How does a small protein cover a surface where greasy side chains lie among acidic groups and exposed backbone? It must bury the hydrophobic patches without stranding polar atoms that would otherwise bond to water. That is the problem posed by the HotDog domain of a predicted 3-hydroxylacyl-ACP dehydratase from Bacteroidota.

The target: MLATKSTITQYIPQREPIVMIHNLVEVSDEHAVTQLAIEPENVFVSEGYFAEPGLVENIAQTAAVHVGYQCKQKNIPVPIGYIAAVRDLKINILPKENSTITTSIRIVNQVLELTIAQGKVEQDGQVLCSCEMRIFAKIQVP

The starting minibinder, 75 residues long: QREYDFDARVFFENAPFVLLKGRLYFVSMVVDEEDLEEALEALEELAEENGADSRVVKSRNSDGTYRIVFYFRPR

Computed backbone of the complex, before any changes:
């Protein structure tokens, strides 16, 4: 693992209770994969299920860690970003508490400070959620 | 299966939210500490106007700004 639950906040600006990724499995120039163990006490778990805002935040934080890991490797500060838009959000089923989801993003385009990424959340060979996400983040040049 | 579209909206400029059948269900935004109380009050008013159970979660980011996630929980 490139990062784990105890180290993931080194690569993203988000902090508890809004940390929605645990493991960083892989990162390349245009791709990242994370995992989240959905604990019953997670702020987005309701009635035993990880809710829609949790899934959106999980995808957004996968995109954030992609940028943050690369910034950390270059000794550049990890940037603050925000979701500018979510398009084509499809949620097939909400994952249960006490299960693990795997999330990937692929960079579709990057124009100035705006990144367009395709994200999907998978579990047990099924796609639970997908969207296109537009993320704004200003990376500081040293 | 549920399908949504949303984009950033004027409520807090550049704050994305999810629309389902014309209702707001989710907002995720970043604010400076000086704007936090005003943002939270505006979100509470939005929830009251829609007569829905709502939930606000906030967390302080590493640079001292705040992330706010607000969503409606259908009754």
């Amino acid at each position: 693992m490139l990062a784990t639950k105890s180290t993931i906040t080194q690569y993203i600006p988000q902090r508890e209770p809004i940390v929605m990724i645990h493991n960083l499995v892989e990162v390349s120039d245009e791709h990242a994969v994370t995992q989240l163990a959905i604990e019953p006490e997670n702020v987005f778990v309701s009635e035993g299920y990880f809710a829609e805002p949790g899934l959106v935040e999980n995808i957004a934080q996968t995109a954030a860690v992609h940028v943050g890991y690369q910034c950390k490797q270059k000794n550049i500060p990890v940037p603050i970003g925000y979701i500018a838009a979510v398009r084509d959000l499809k949620i097939n089923i909400l994952p249960k508490e006490n299960s693990t989801i795997t999330t990937s993003i692929r960079i579709v385009n990057q124009v100035l400070e705006l990144t367009i990424a395709q994200g999907k959340v998978e579990q047990d060979g099924q796609v639970l959620c997908s969207c296109e996400m537009r993320i704004f983040a200003k990376i500081q040049v040293p | 299966q549920r399908e949504y579209d949303f984009d950033a909206r004027v409520f807090f400029e550049n704050a994305p939210f999810v629309l389902l059948k014309g209702r707001l269900y989710f907002v995720s935004m970043v604010v400076d500490e000086e704007d936090l109380e005003e943002a939270l009050e505006a979100l509470e008013e939005l929830a009251e106007e829609n007569g829905a159970d709502s939930r606000v979660v906030k967390s302080r980011n590493s640079d001292g700004t705040y992330r706010i996630v607000f969503y409606f929980r259908p009754r």

All structures and binding outcomes here are computed predictions, and none comes from an assay. The binder lays four strands and nearby loops across the site. Each round makes a few replacements in the parent, the best design so far.

The first round combines K21R, R55K and R67Q. Binder K21, in a loop, has no steady partner, while R55 on strand 3 hydrogen-bonds to the backbone of target V43. R67 on strand 4 touches target Q14 and bonds to the G81 backbone. The set is predicted to be helpful and becomes the parent. R21 and K55 make no lasting contact, but Q67 rests against target I18 and hydrogen-bonds to E57, plausibly satisfying an acid that the binder covers.

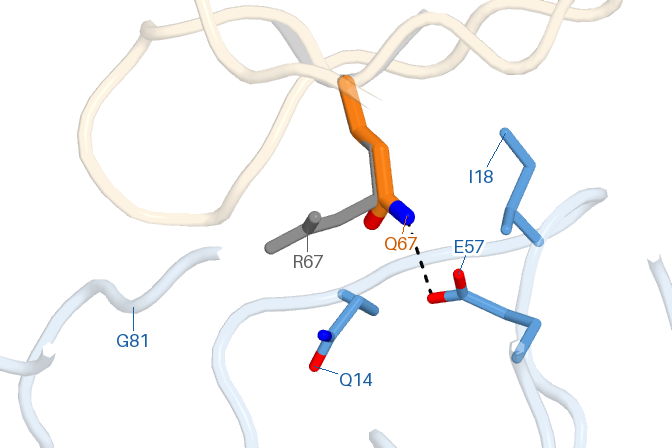
R67Q with target Q14, I18, E57 and G81, showing the old side chain in gray, the new in orange and the target in blue. These views use one predicted model apiece and draw its polar contacts as dashes; only those that persist from model to model count as bonds in the text.

Next come V18L, on strand 1 against target L89, and R73Q, on strand 4 grazing target A51 and E52. The pair is predicted to be harmless, and the parent stays. Leucine meets target V86 instead, perhaps an even trade of hydrophobic partners, and Q73 only brushes E52.

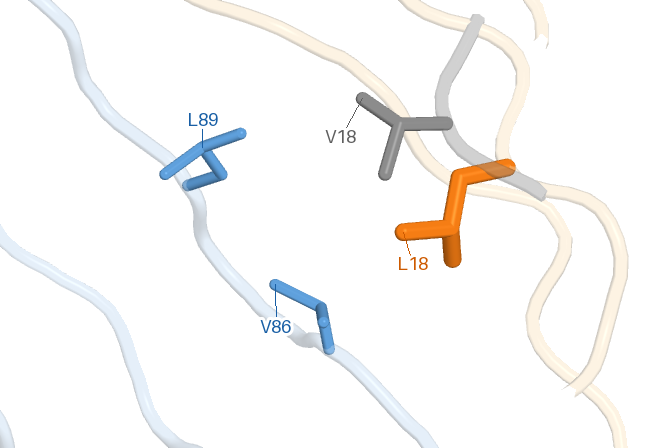
V18L with target V86 and L89.

Round three tries N14D, V30I and S62N. Binder N14 and V30 both lean on target Y82, and the loop at S62 pairs backbone to backbone with target P13. The variant is inferior by the score. It cannot be placed reliably on the target, so the cause is unclear.

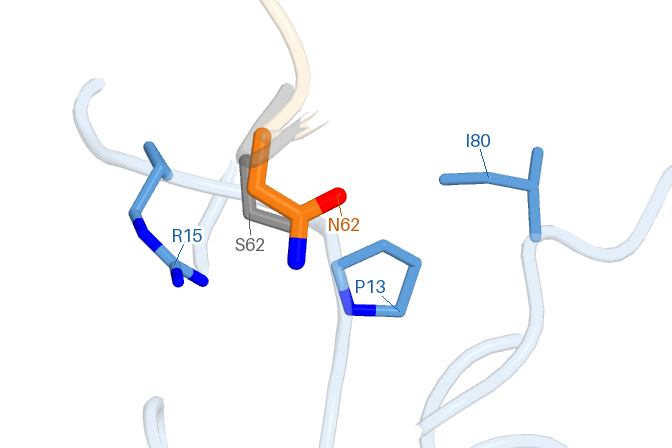
S62N with target P13, R15 and I80.

N61E and V69F alter a strand 3 contact with target P13 and a strand 4 contact with target I18 and F44. Together they are predicted to be very harmful, and no convincing complex emerges. The ring may crowd a space suited to valine, though the added charge could also matter.

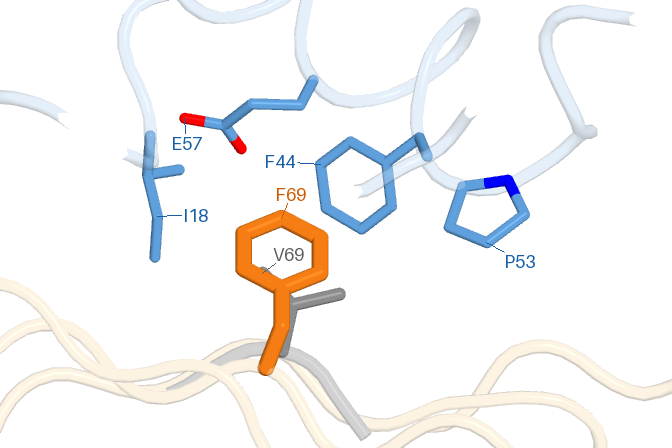
V69F with target I18, F44, P53 and E57.

Round five makes S59W and N61I on strand 3. The serine touches target I18 and hydrogen-bonds to the backbone of R15 and E16, while the asparagine meets target P13. By the score, the result is far inferior. Its binding geometry is uncertain, but tryptophan seems too large to sit so near the target's backbone.

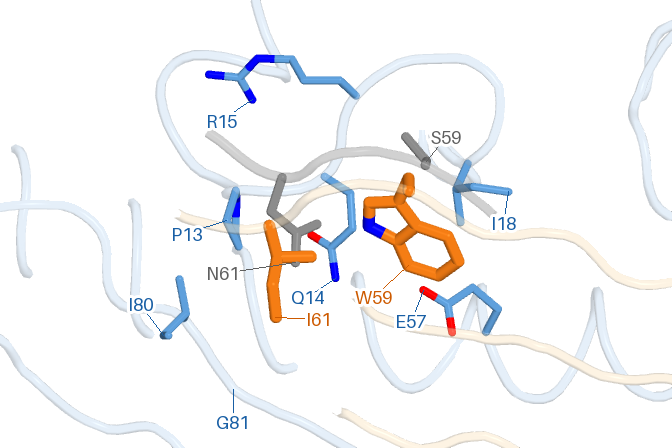
S59W and N61I near target P13, Q14, R15 and I18.

N61R changes that same P13 contact, alongside R73K at the fringe of target A51 and E52. These replacements are predicted to be harmless and are not kept. R61 bonds to the backbone of target G81, and K73 forms a salt bridge with target E47. Such bonds may only repay the cost of shedding water and ordering long side chains.

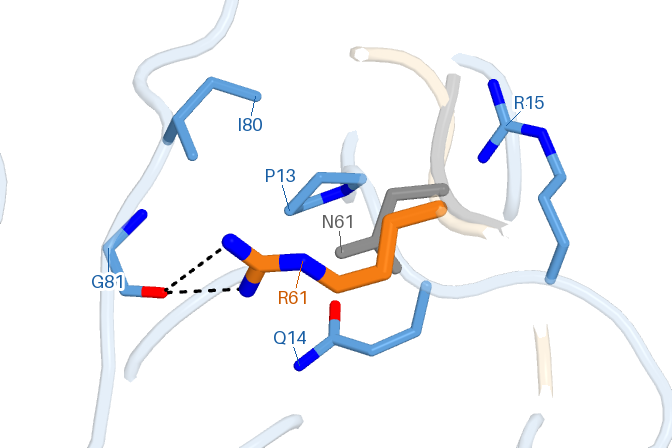
N61R with target P13, Q14, R15, I80 and G81.

In round seven, Y25L replaces a strand 2 tyrosine that touches and hydrogen-bonds to target E52, and S59T adds a methyl group beside target R15, E16 and I18. The combination is predicted to be very harmful. Without a trustworthy pose, crowding by the branched threonine is only a guess, and the leucine may contribute.

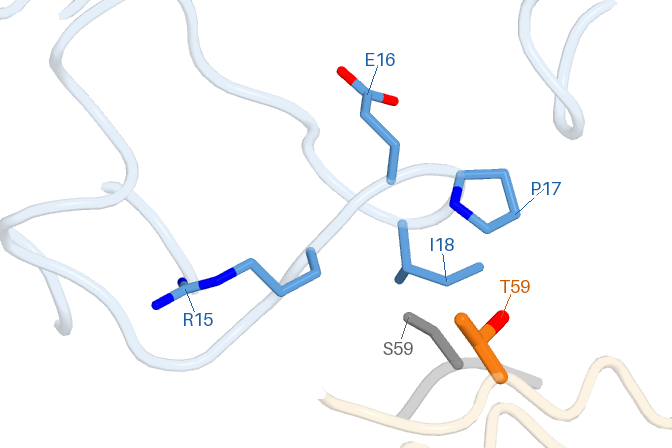
S59T with target R15, E16, P17 and I18.

Back on strand 3, K58G removes a lysine that skims target P17 and I18, while N61M replaces the asparagine against target P13. The score is about level, so the parent stands. Methionine reaches target P13, Q14 and I80, but any benefit may be offset by glycine loosening the strand.

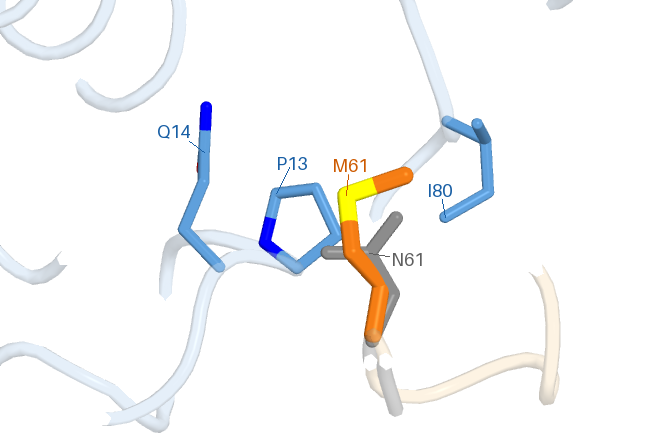
N61M with target P13, Q14 and I80.

Round nine brings N14M beside target Y82, Y25N beside target E52, and V57W on strand 3 against target I18 and V43. This design is inferior by the score and has no dependable pose. Tryptophan might overfill the valine's space, although the other replacements also disturb contacts.

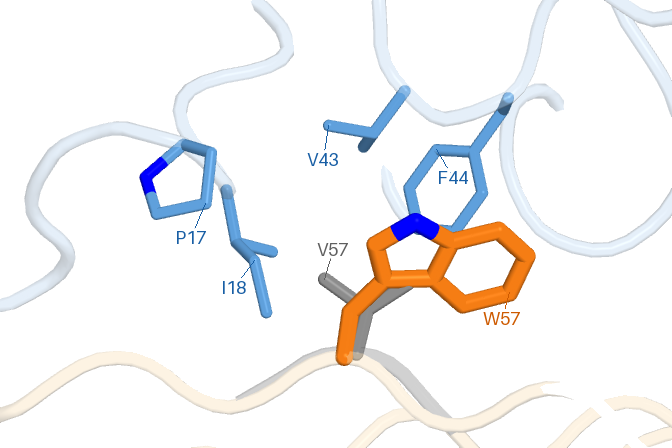
V57W with target P17, I18, V43 and F44.

P16A changes a strand 1 proline against target I83, and Y25I revisits the tyrosine bonded to target E52. The pair is superior by the score and is carried forward. Both positions keep their partners, though I25 cannot make the hydrogen bond, and binder K55 now bonds to the backbone of target V43. The gain may lie in the sheet itself, since alanine restores a backbone NH and isoleucine favors strands.

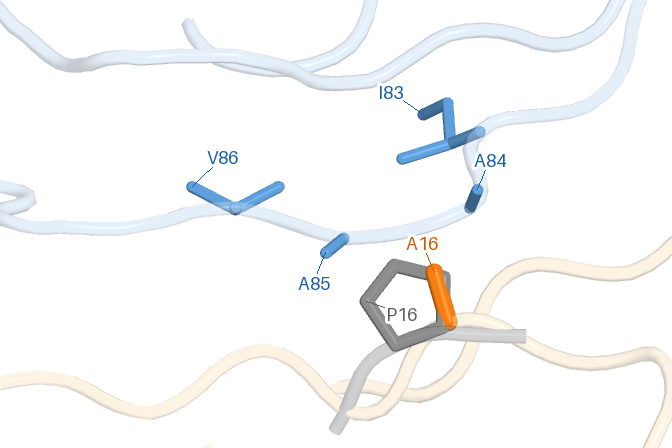
P16A with target I83, A84, A85 and V86.

Round eleven shortens two strand 3 side chains with V57A and R60S. In this parent the valine contacts target I18, V43 and F44, and the arginine hardly reaches target R15. The change is predicted to be harmful. Both keep their neighbors, but alanine probably fills the hydrophobic patch less completely.

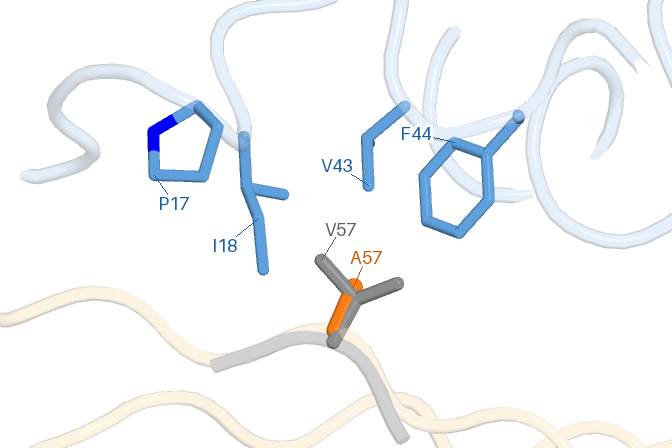
V57A with target P17, I18, V43 and F44.

N61L and Y71E follow. Binder N61 now only grazes target P13, Q14 and I80, whereas Y71 on strand 4 lies against target A51 and P53 and hydrogen-bonds to E52. The pair is predicted to be very helpful and becomes the parent. L61 settles against target Q14, and binder S62 adds packing with P13. E71 still touches target P53 but brings a negative charge close to E52. Better packing around position 61 may contribute, but the contacts do not explain so large a gain.

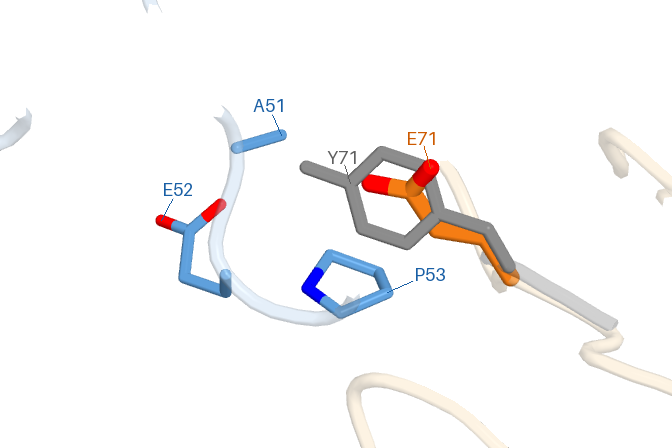
Y71E with target A51, E52 and P53.

Round thirteen pairs R23K, at a strand 2 position with no steady target contact, with S59A, which removes the hydroxyl bonded to the backbone of target R15 and E16. This is predicted to be harmless, and the parent is retained. Alanine still touches target I18, although those bonds vanish and binder N14 lets go of target Y82. Given the tryptophan and threonine variants, small size seems more important at 59 than hydrogen bonding.

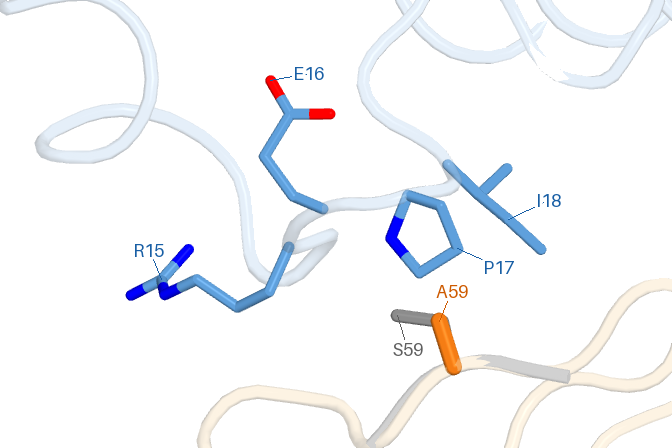
S59A with target R15, E16, P17 and I18.

R23K returns with M29I, another strand 2 position lacking a regular target partner. The variant is inferior by the score. Neither new residue engages the target, so contacts offer no explanation. Since R23K is tolerated in the previous round, suspicion falls on M29I, perhaps through the binder's own fold.

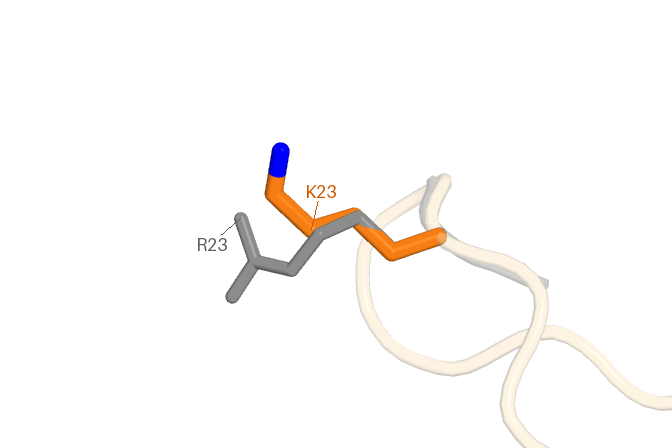
R23K, with no target residue close enough to draw.

Round fifteen makes N14M, V18G and I25H, at positions touching target Y82, V86 and E52 respectively. The trio is predicted to be very harmful. The binder shifts and all three positions disengage, while its A16 loses target I83 and its L20 loses target L89 and I91. Glycine may both remove packing and weaken strand 1, but its share cannot be separated.

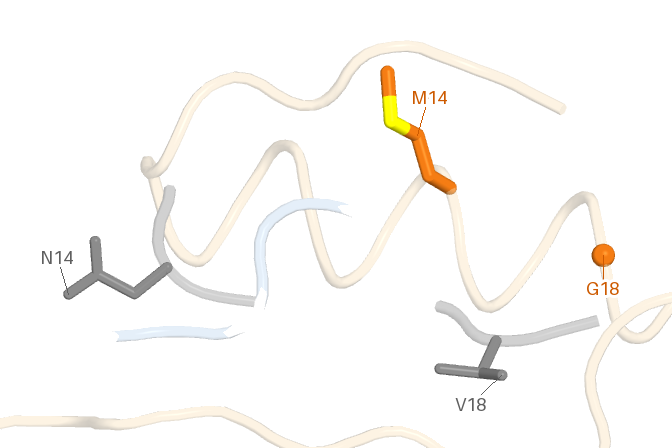
N14M and V18G, with the old binder laid onto the new pose and no target residue close enough to draw.

Next are N14D, F26Y and E71I. Binder N14 bonds to target Y82, F26 on strand 2 covers target P53 and V56, and E71 sits by target E52 and P53. The outcome is far inferior by the score. D14 keeps its bond, Y26 leaves V56 for target F44 and a hydrogen bond to E57, and I71 touches F44 and P53. Meanwhile binder V57 loses F44, and L20 and V30 each lose a partner, suggesting that the new contacts displace better ones.

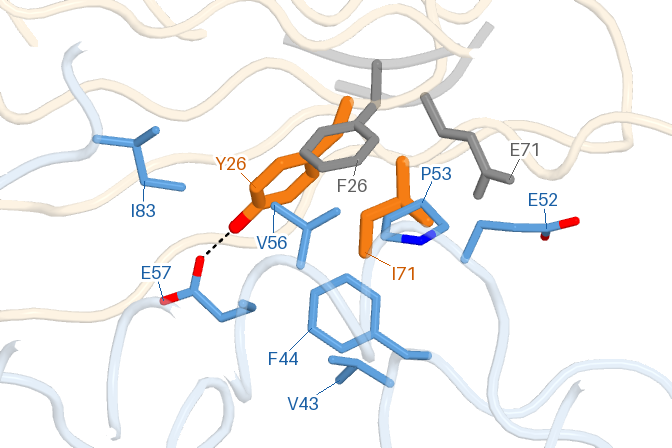
F26Y and E71I near target F44, E52, P53, V56 and E57.

L20W and L61F put aromatic rings where leucines meet target L89 and I91, and target Q14, respectively. They are predicted to be harmful. W20 keeps both partners and F61 spreads over target P13, Q14 and I80, but binder S62 loses its packing against P13. The rigid rings may fit less comfortably than leucine.

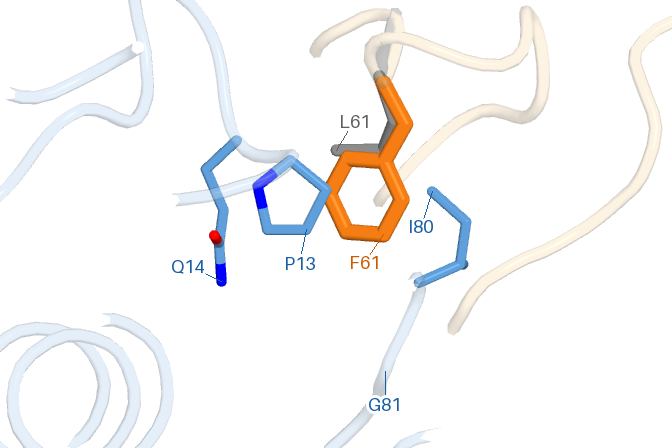
L61F with target P13, Q14, I80 and G81.

Round eighteen combines D5E, in a loop without steady target contact, F26L over target P53 and V56, and E71W beside target E52 and P53. The design is inferior by the score. E5 stays unengaged, L26 keeps its partners, and W71 touches target S46, A51 and P53. Leucine may cover less surface, or tryptophan may fit poorly despite removing the like-charge pairing.

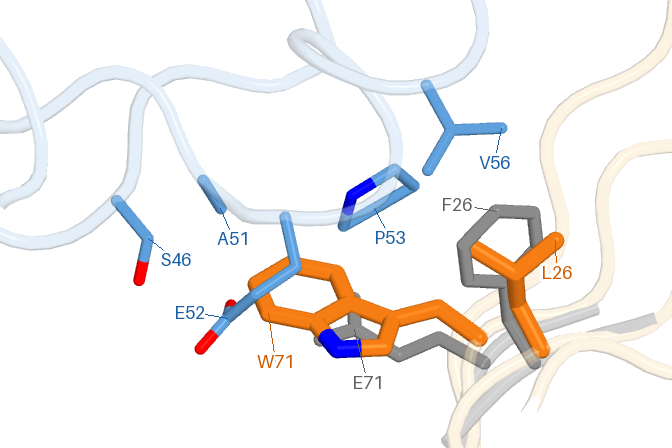
E71W and F26L with target S46, A51, E52, P53 and V56.

The best design is therefore the parent from round twelve, far superior to the start by the score and with a confidently modelled interface. It carries P16A, K21R, Y25I, R55K, N61L, R67Q and Y71E.

Its sequence: QREYDFDARVFFENAAFVLLRGRLIFVSMVVDEEDLEEALEALEELAEENGADSKVVKSRLSDGTYQIVFEFRPR

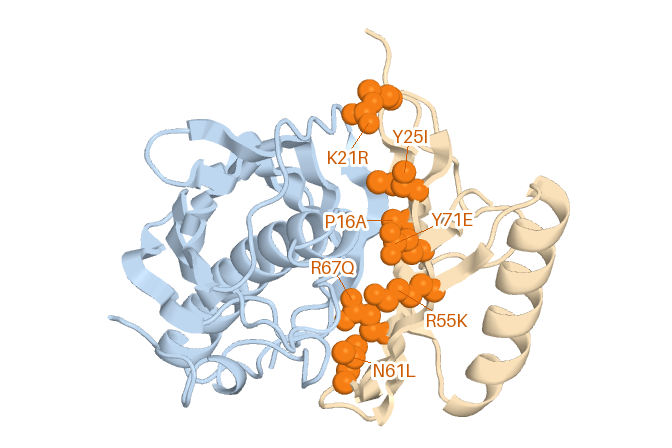
The final complex, with the target pale blue, the binder pale orange and side chains that differ from the start as orange spheres.

For this target, the predictions favor a sheet of mostly modest hydrophobic side chains. Binder A16, V18 and L20 follow target I83, V86, L89 and I91. Binder F26 covers target P53 and V56, while V57 and V69 share the target's I18, V43 and F44 patch. Binder I25 and L61 add packing against target E52 and Q14.

Polar contacts complete the modelled interface: binder Q67 to target E57, N14 to target Y82, and the S62 backbone to target P13. Position 59 appears to need a small residue, serine or alanine. Glutamate at 71 belongs to the best combination, though its own contribution is never isolated.

The predictions disfavor designs that put large rings at 57, 59 or 69, or strip side chains down at 18 or 57, with the caveat that each such replacement has companions. Here, they reward preserving a close fit more reliably than adding contacts.